Designing a minibinder against a FAS1 domain-containing protein from Rotaria sordida

Target sequence, possibly one domain of the protein: MLTTLDLHHNQIGAAGTQHLADVLRNNATLTTLSLSNNSIGDAGAQHLAAALRNNTTLTTLNVQSNQIRDAGTEHLADVLRNNKTLTILNLSNNLITDTGAQHLADALRNNTTLTTLTLSNNSIEDAGAQYLADALRNNSVILILRSYLHIHLL

Starting binder, 93 residues: MSESILRALGVSKDDLVFYKEYENGAIVRIFKTEDGIVIIVESEEILAILRIPREELEDKLRNISEYAIIFKTNFGLPDSVEEELREALEKLL

Backbone model:
């Protein structure tokens, strides 16, 4: 029984992601999906979000390094508002700005099931980090961000 | 650490109750306020933040292994970090 699907580094774009979303809608055994290092983009994020709206088995989604911008992030944030199964979402190394961070923060305020949100290596500045930190007042999500201390900018 | 992030989390430097720097340079800080606990783990590249409301502390302490695994994996911390976190948090109950 397949519970983990790792499609790391496979040049998957929006169309390939649509196929995977179709599989995800009809699959009741998959708990972990990694699509890291592909080319999913905002359209791919939208396809995944639509599939996850009603999926009750996936707990871990890794879409690290997929050129997802704020629009794609908003689609995934909409999932967090209503999905009660996803616990780990990795969005690191994408193209998310403070606007995308705000969408995620707004969704986190009402989410009680996510345990880890990874957002390192994006374009999130102080304002975006503050939105996310403020959203943590009402939940216990581990939030992973870029370090601010300038210790290692060289 | 940015003071604006500490302010957004509702903690100040005076709330710090645990500090440890590991050999690889990663730092674990735990802050306690009237509202709960904030754990911040930081390395050269990334920062992790976990807030535990006061009313959830006992519950989350029973699951500390899950948090410890995430911190160990992302920050290269030793296996001892789980017990160190457990001991520090038990003192705050």
């Amino acid at each position: 029984m397949l519970t983990t699907l790792d499609l790391h580094h496979n040049q998957i774009g929006a169309a390939g992601t649509q196929h995977l979303a179709d599989v995800l809608r009809n699959n009741a055994t998959l708990t972990t999906l990694s699509l890291s290092n592909n080319s999913i983009g905002d359209a791919g994020a939208q396809h995944l979000a639509a599939a996850l709206r009603n999926n009750t088995t996936l707990t871990t989604l890794n879409v690290q390094s997929n050129q997802i911008r704020d629009a794609g992030t908003e689609h995934l944030a909409d999932v967090l508002r209503n999905n009660k199964t996803l616990t780990i979402l990795n969005l690191s190394n994408n193209l998310i700005t403070d606007t995308g961070a705000q969408h995620l923060a707004d969704a986190l305020r009402n989410n009680t099931t996510l345990t880890t949100l990874t957002l390192s290596n994006n374009s999130i500045e102080d304002a975006g980090a503050q939105y996310l930190a403020d959203a943590l007042r009402n939940n216990s999500v581990i939030l992973i961000l870029r370090s601010y201390l300038h210790i290692h900018l060289l | 650490m940015s003071e604006s992030i500490l302010r957004a989390l509702g903690v100040s430097k005076d709330d710090l109750v645990f500090y440890k720097e590991y050999e690889n340079g990663a730092i674990v800080r735990i802050f306690k306020t009237e509202d709960g606990i904030v754990i911040i783990v930081e390395s050269e590249e990334i920062l992790a933040i976990l807030r535990i409301p006061r009313e959830e502390l006992e519950d989350k302490l029973r699951n500390i292994s899950e948090y410890a695994i995430i911190f160990k994996t992302n920050f290269g911390l030793p296996d001892s970090v789980e017990e160190e976190l457990r001991e520090a948090l038990e003192k705050l109950l």

The site combines a helical face of the target, including A129, Q130, A133, L136 and R137, with the strand from I142 to R146 and its flanking loops. The binder's fourth strand pairs with this strand, its first helix meets the helical face, and its second helix lies over target I142 and I144.

All structures and binding outcomes here are computed rather than measured. Each mutant is made from, and compared with, the best design so far, called the working design. Residues numbered above 100 are the target's, and the others named are the binder's.

1. Is I46V/I49E expected to keep, gain or lose binding? Result: Likely to lose a great deal. Originally, I46 rests against target I144, while I49 contacts L136 and L143. The mutant cannot be placed reliably on the target. A charge among those leucines is a plausible cause, though the two changes are not separated.

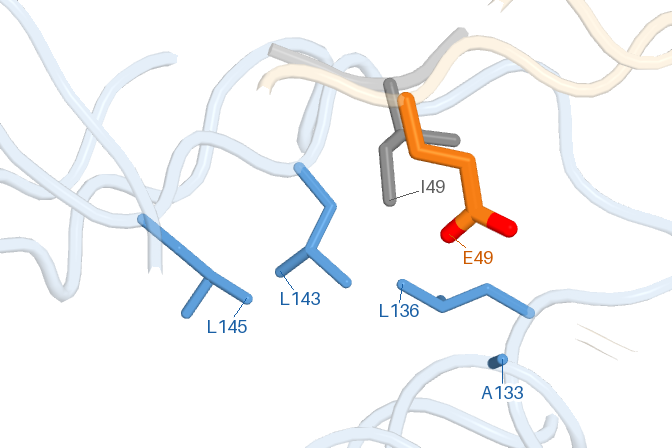
I49E is shown with target A133, L136, L143 and L145, with the old side chain gray, the new one orange and the target's residues blue. In every panel, a dashed line is a polar contact in that particular model; the text follows the consensus of the predictions, so the two can differ.

2. In which direction does L50I/P53I push predicted binding? Result: Downward. Position 50 keeps target I142 but gives up S140. I53 reaches N138 and N139 and makes a backbone hydrogen bond to S140, which proline only grazed. Despite further gains at L47 and R51, binder I46 loses I144 and F71 loses I142, and these hydrophobic losses may outweigh the additions.

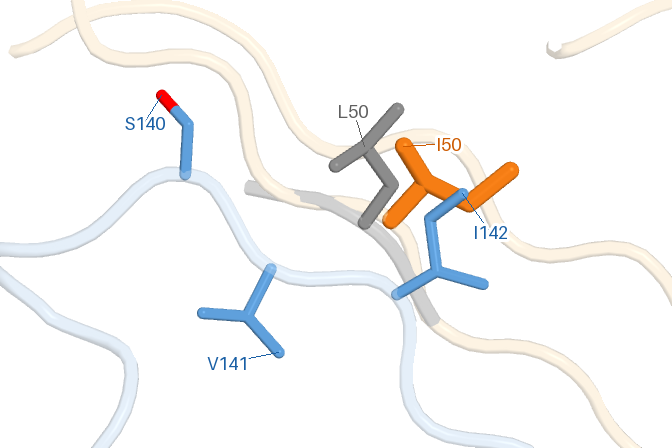
L50I is shown with target S140, V141 and I142.

3. Is I46R predicted to favour binding or disfavour it? Result: Disfavours it strongly. Isoleucine sits against target I144, whereas arginine only brushes S120, L145, R146 and S147. The long, charged side chain probably sacrifices a useful hydrophobic contact without finding a firm replacement.

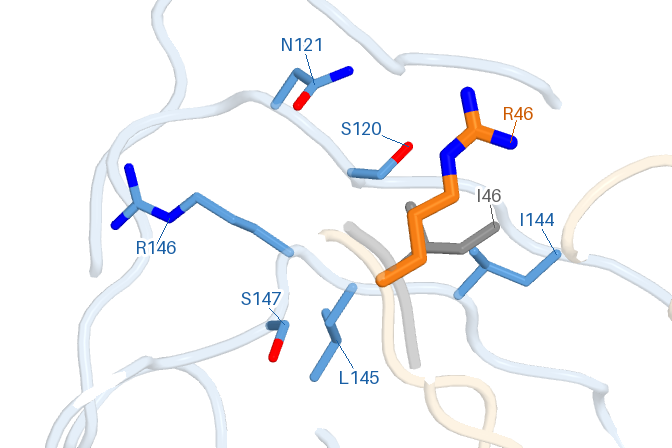
I46R is shown with target S120, N121 and I144 through S147.

4. Should I49G be expected to keep, gain or lose binding? Result: Likely to lose heavily. Glycine removes the side chain that meets target L136 and L143, and no dependable bound arrangement emerges. Lost hydrophobic packing and a more flexible strand could both contribute.

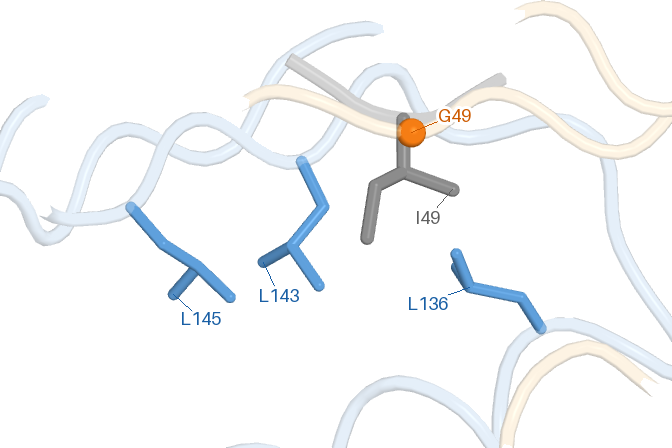
I49G is laid onto the earlier design's pose beside target L136, L143 and L145.

5. Which way does S43A/F71M push predicted binding? Result: Sharply downward. S43 skims target S147 and F71 leans on I142, but neither replacement holds a steady contact. Binder I46 also loses I144, and I49 loses its side-chain contact with L143. The aromatic ring may support packing around the paired strands, though neither change is tested alone.

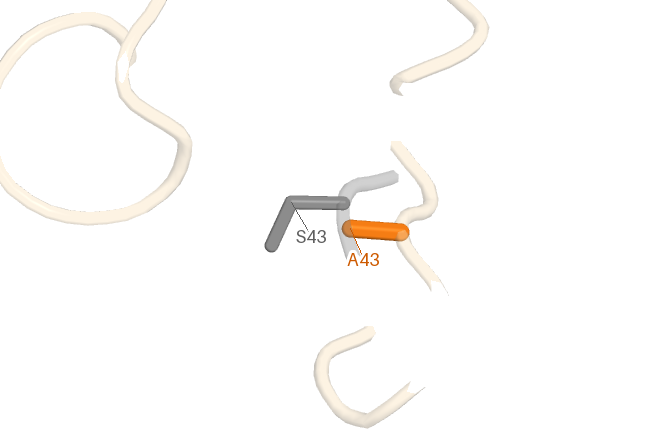
S43A is shown with no target residue close enough to draw.

6. Does I49P favour or disfavour modelled binding? Result: Disfavours it greatly. I49 both contacts the target leucines and forms a backbone hydrogen bond with L143, while the mutant's placement is uncertain. Proline lacks an amide hydrogen and fits strands poorly, so it probably disrupts the pairing.

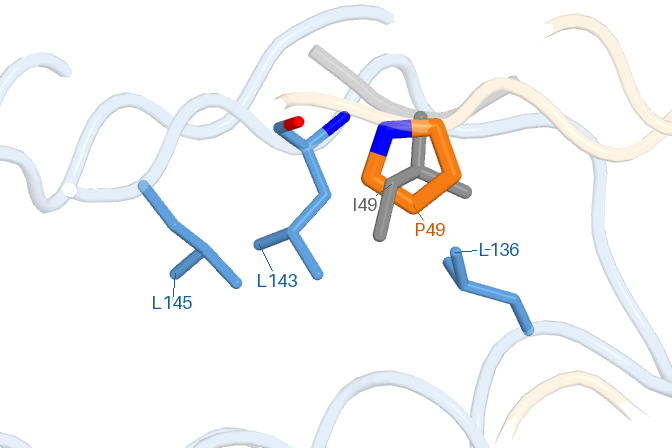
I49P is laid onto the earlier design's pose near target L136, L143 and L145.

7. Is I49A expected to keep, gain or lose binding? Result: Likely to lose much of it. Again, no trustworthy complex emerges. Alanine retains an ordinary backbone, which suggests that position 49 also needs enough hydrophobic bulk to reach target L136 and L143.

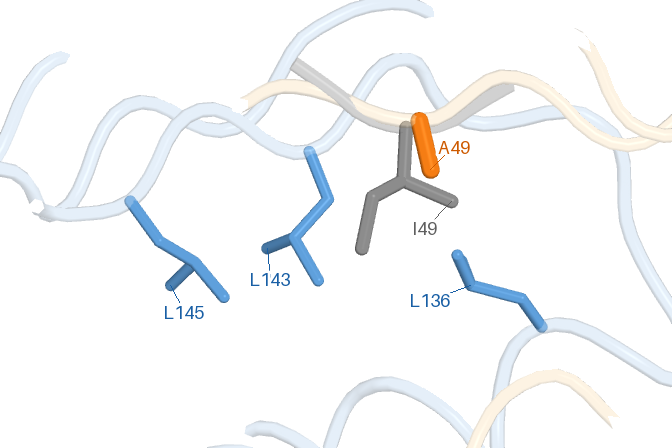
I49A is overlaid on the earlier design's pose with target L136, L143 and L145.

8. In which direction does M1Y push computed binding? Result: Nowhere; it stays about level. Methionine grazes target L149, while tyrosine settles against Y148. A contact at the chain's end may be too mobile to add much, and the change is not kept.

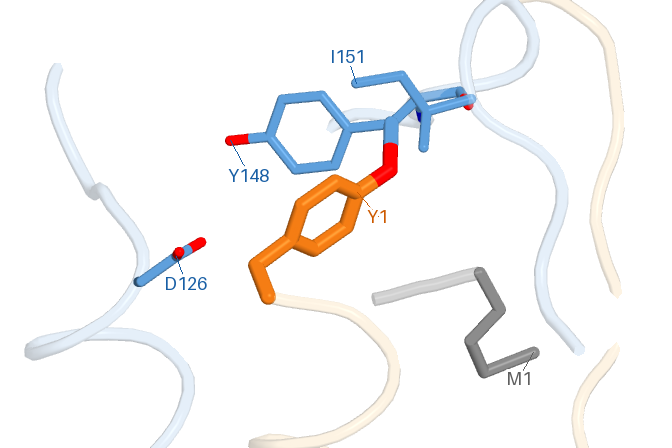
M1Y is shown near target D126, Y148 and I151, with the old binder laid onto the new pose.

9. Is I49K predicted to favour binding or disfavour it? Result: Disfavours it strongly. Isoleucine's contacts with target L136 and L143 give way to an unreliable placement. Lysine is long enough to reach them, but its charged tip probably suits this nonpolar patch poorly.

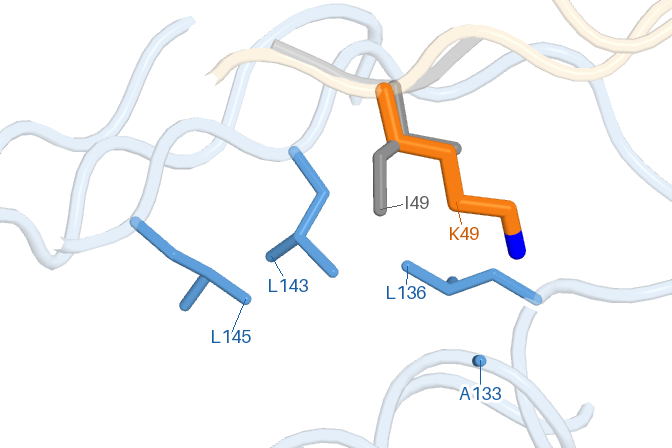
I49K is shown with target A133, L136, L143 and L145.

10. Is L47I/I49L expected to keep, gain or lose binding? Result: Likely to gain, and this becomes the working design. Position 47 retains its backbone hydrogen bond with target L145 and adds packing against L145 and S147. L49 preserves isoleucine's contacts. Binder L9 now reaches L136, although S4 rests less closely on Q130. Reshaping these hydrophobic side chains may improve the fit, but neither earns the credit alone.

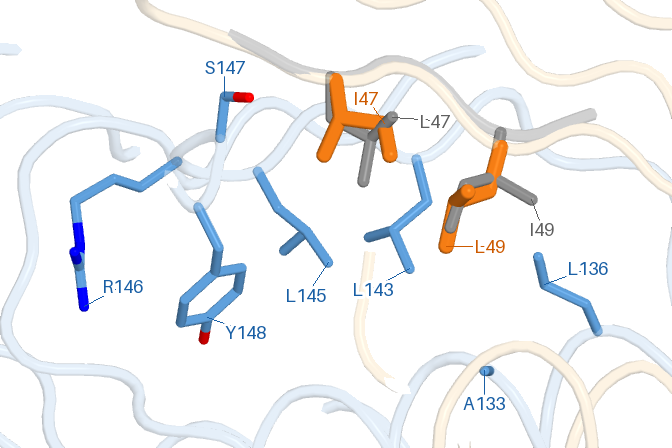
L47I/I49L is shown with target residues including L136, L143, L145 and S147.

11. Which way does I47W push predicted binding? Result: Steeply downward. Tryptophan keeps the contacts with target L145 and S147, and binder P53 and K60 find new ones. However, A8 loses A133, L9 loses L136, and E42 loses its hydrogen bond to S147. The bulky ring may shift the binder and loosen its first helix from the target.

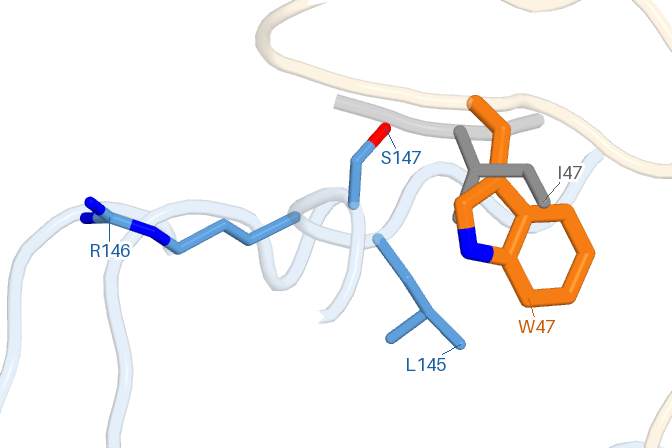
I47W is shown with target L145, R146 and S147.

12. Does I70V favour or disfavour modelled binding? Result: Favours it, and V70 joins the working design. Before the change, I70 in the second helix touches target T116 and I142, whereas valine touches only I142. A smaller side chain might ease crowding, but the contacts alone do not explain the gain.

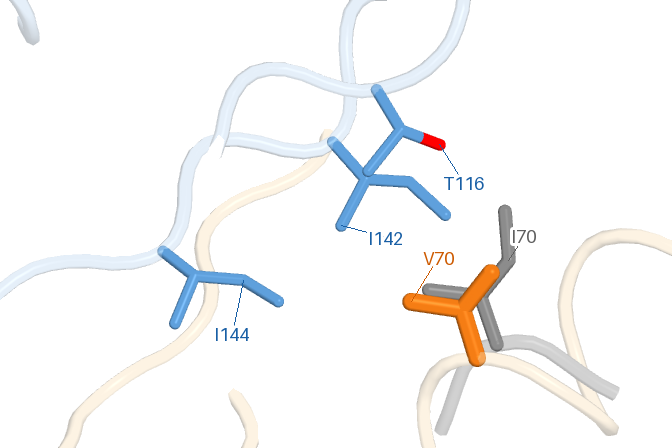
I70V is shown with target T116, I142 and I144.

13. Should L49F/Y67F be expected to keep, gain or lose binding? Result: Likely to lose. F49 keeps leucine's packing and backbone hydrogen bond with target L143 and also reaches L145. Position 67 stays against I142 without its hydroxyl. These contacts reveal no clear cause, and either change could be responsible.

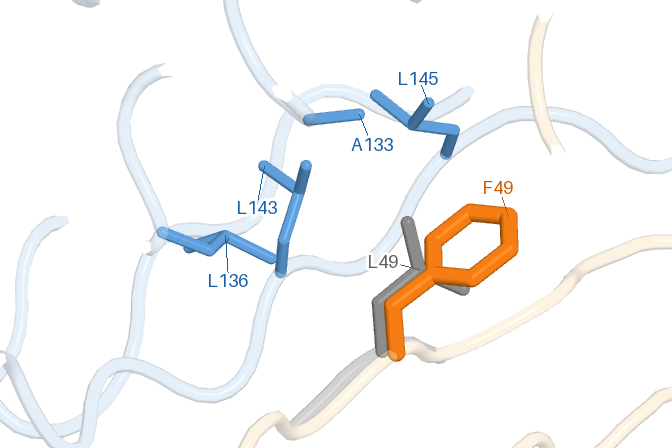
L49F is shown with target A133, L136, L143 and L145.

14. In which direction does S4F/A48M push computed binding? Result: Far downward. F4 lies against target D126 and Q130 but forfeits serine's hydrogen bond to Q130. M48 presses on I142 and I144, which alanine scarcely reached, while binder F71 loses I142. Methionine may displace that ring, though the missing hydrogen bond could also matter.

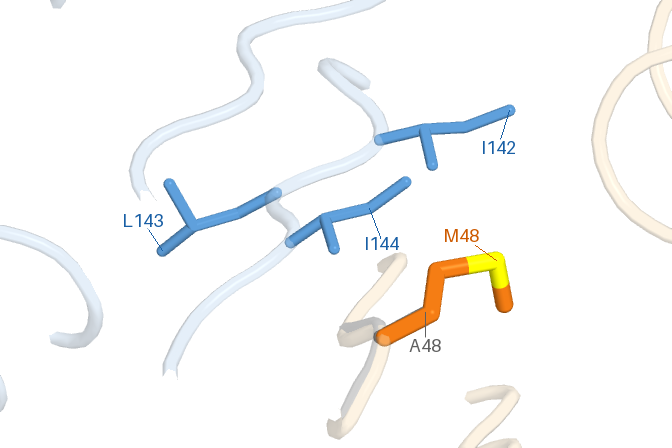
A48M is shown with target I142, L143 and I144.

15. Is L50F/R51Y predicted to favour binding or disfavour it? Result: Favours it, and both changes enter the working design. F50 adds target V141 to leucine's contacts with S140 and I142. Y51 gives up arginine's hydrogen bond to the R137 backbone but still lies against L136 and R137 and bonds to S140 through its own backbone. Broader aromatic packing, or less positive charge beside R137, may explain the shared gain.

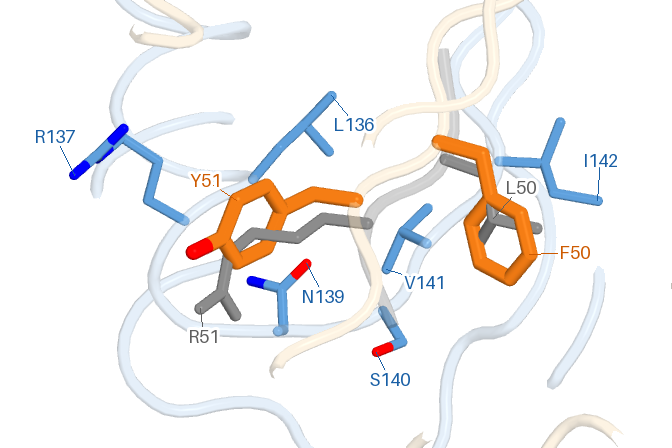
L50F/R51Y is shown with target L136, R137 and N139 through I142.

16. Is E45Q/Y51E expected to keep, gain or lose binding? Result: Likely to lose heavily. In the working design, E45 pairs backbone to backbone with target S147, and Y51 covers L136 and R137. The mutant has no reliable placement. Since glutamine could make the same backbone bond, replacing the aromatic ring with a charge seems the likelier cause, though this is not isolated.

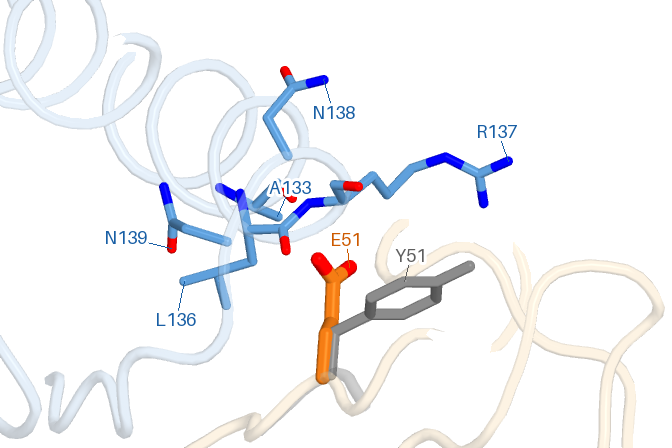
Y51E is laid onto the earlier design's pose near target A133 and L136 through N139.

The best design overall is mutant 15, carrying L47I/I49L/L50F/R51Y/I70V. It is predicted to bind far better than the start, and its interface is modelled with confidence.

Final sequence: MSESILRALGVSKDDLVFYKEYENGAIVRIFKTEDGIVIIVESEEIIALFYIPREELEDKLRNISEYAIVFKTNFGLPDSVEEELREALEKLL

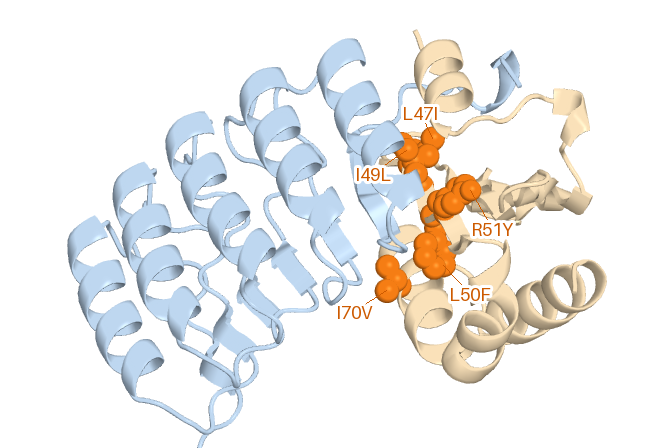
The whole final complex is shown with the target pale blue, the binder pale orange and the side chains that differ from the start as orange spheres.

Against this target, the predictions favour a binder strand that pairs with the target's own, through backbone hydrogen bonds from positions 45, 47 and 49 to S147, L145 and L143. They favour medium-sized aliphatic side chains along it: isoleucine at 46 against I144, isoleucine at 47 against L145, and leucine or isoleucine at 49 against L143. Aromatic F50 and Y51 are favoured as a pair, covering target S140 through I142 and L136 and R137, respectively.

Around that strand, the best model surrounds target I142 with binder Y67, V70 and F71, with valine preferred to isoleucine at 70, and sets N74 against I144. Nonpolar I5, A8 and L9 meet the target helix, while polar S4, E42 and E56 hydrogen-bond to Q130, S147 and S140.

The predictions argue against charge, proline or very small residues at 49, arginine at 46 and tryptophan at 47. Evidence from paired changes alone also suggests caution with phenylalanine at 4 or 49, methionine at 48 or 71, and glutamate at 51. They favour preserving the existing hydrophobic fit over adding contacts at its expense.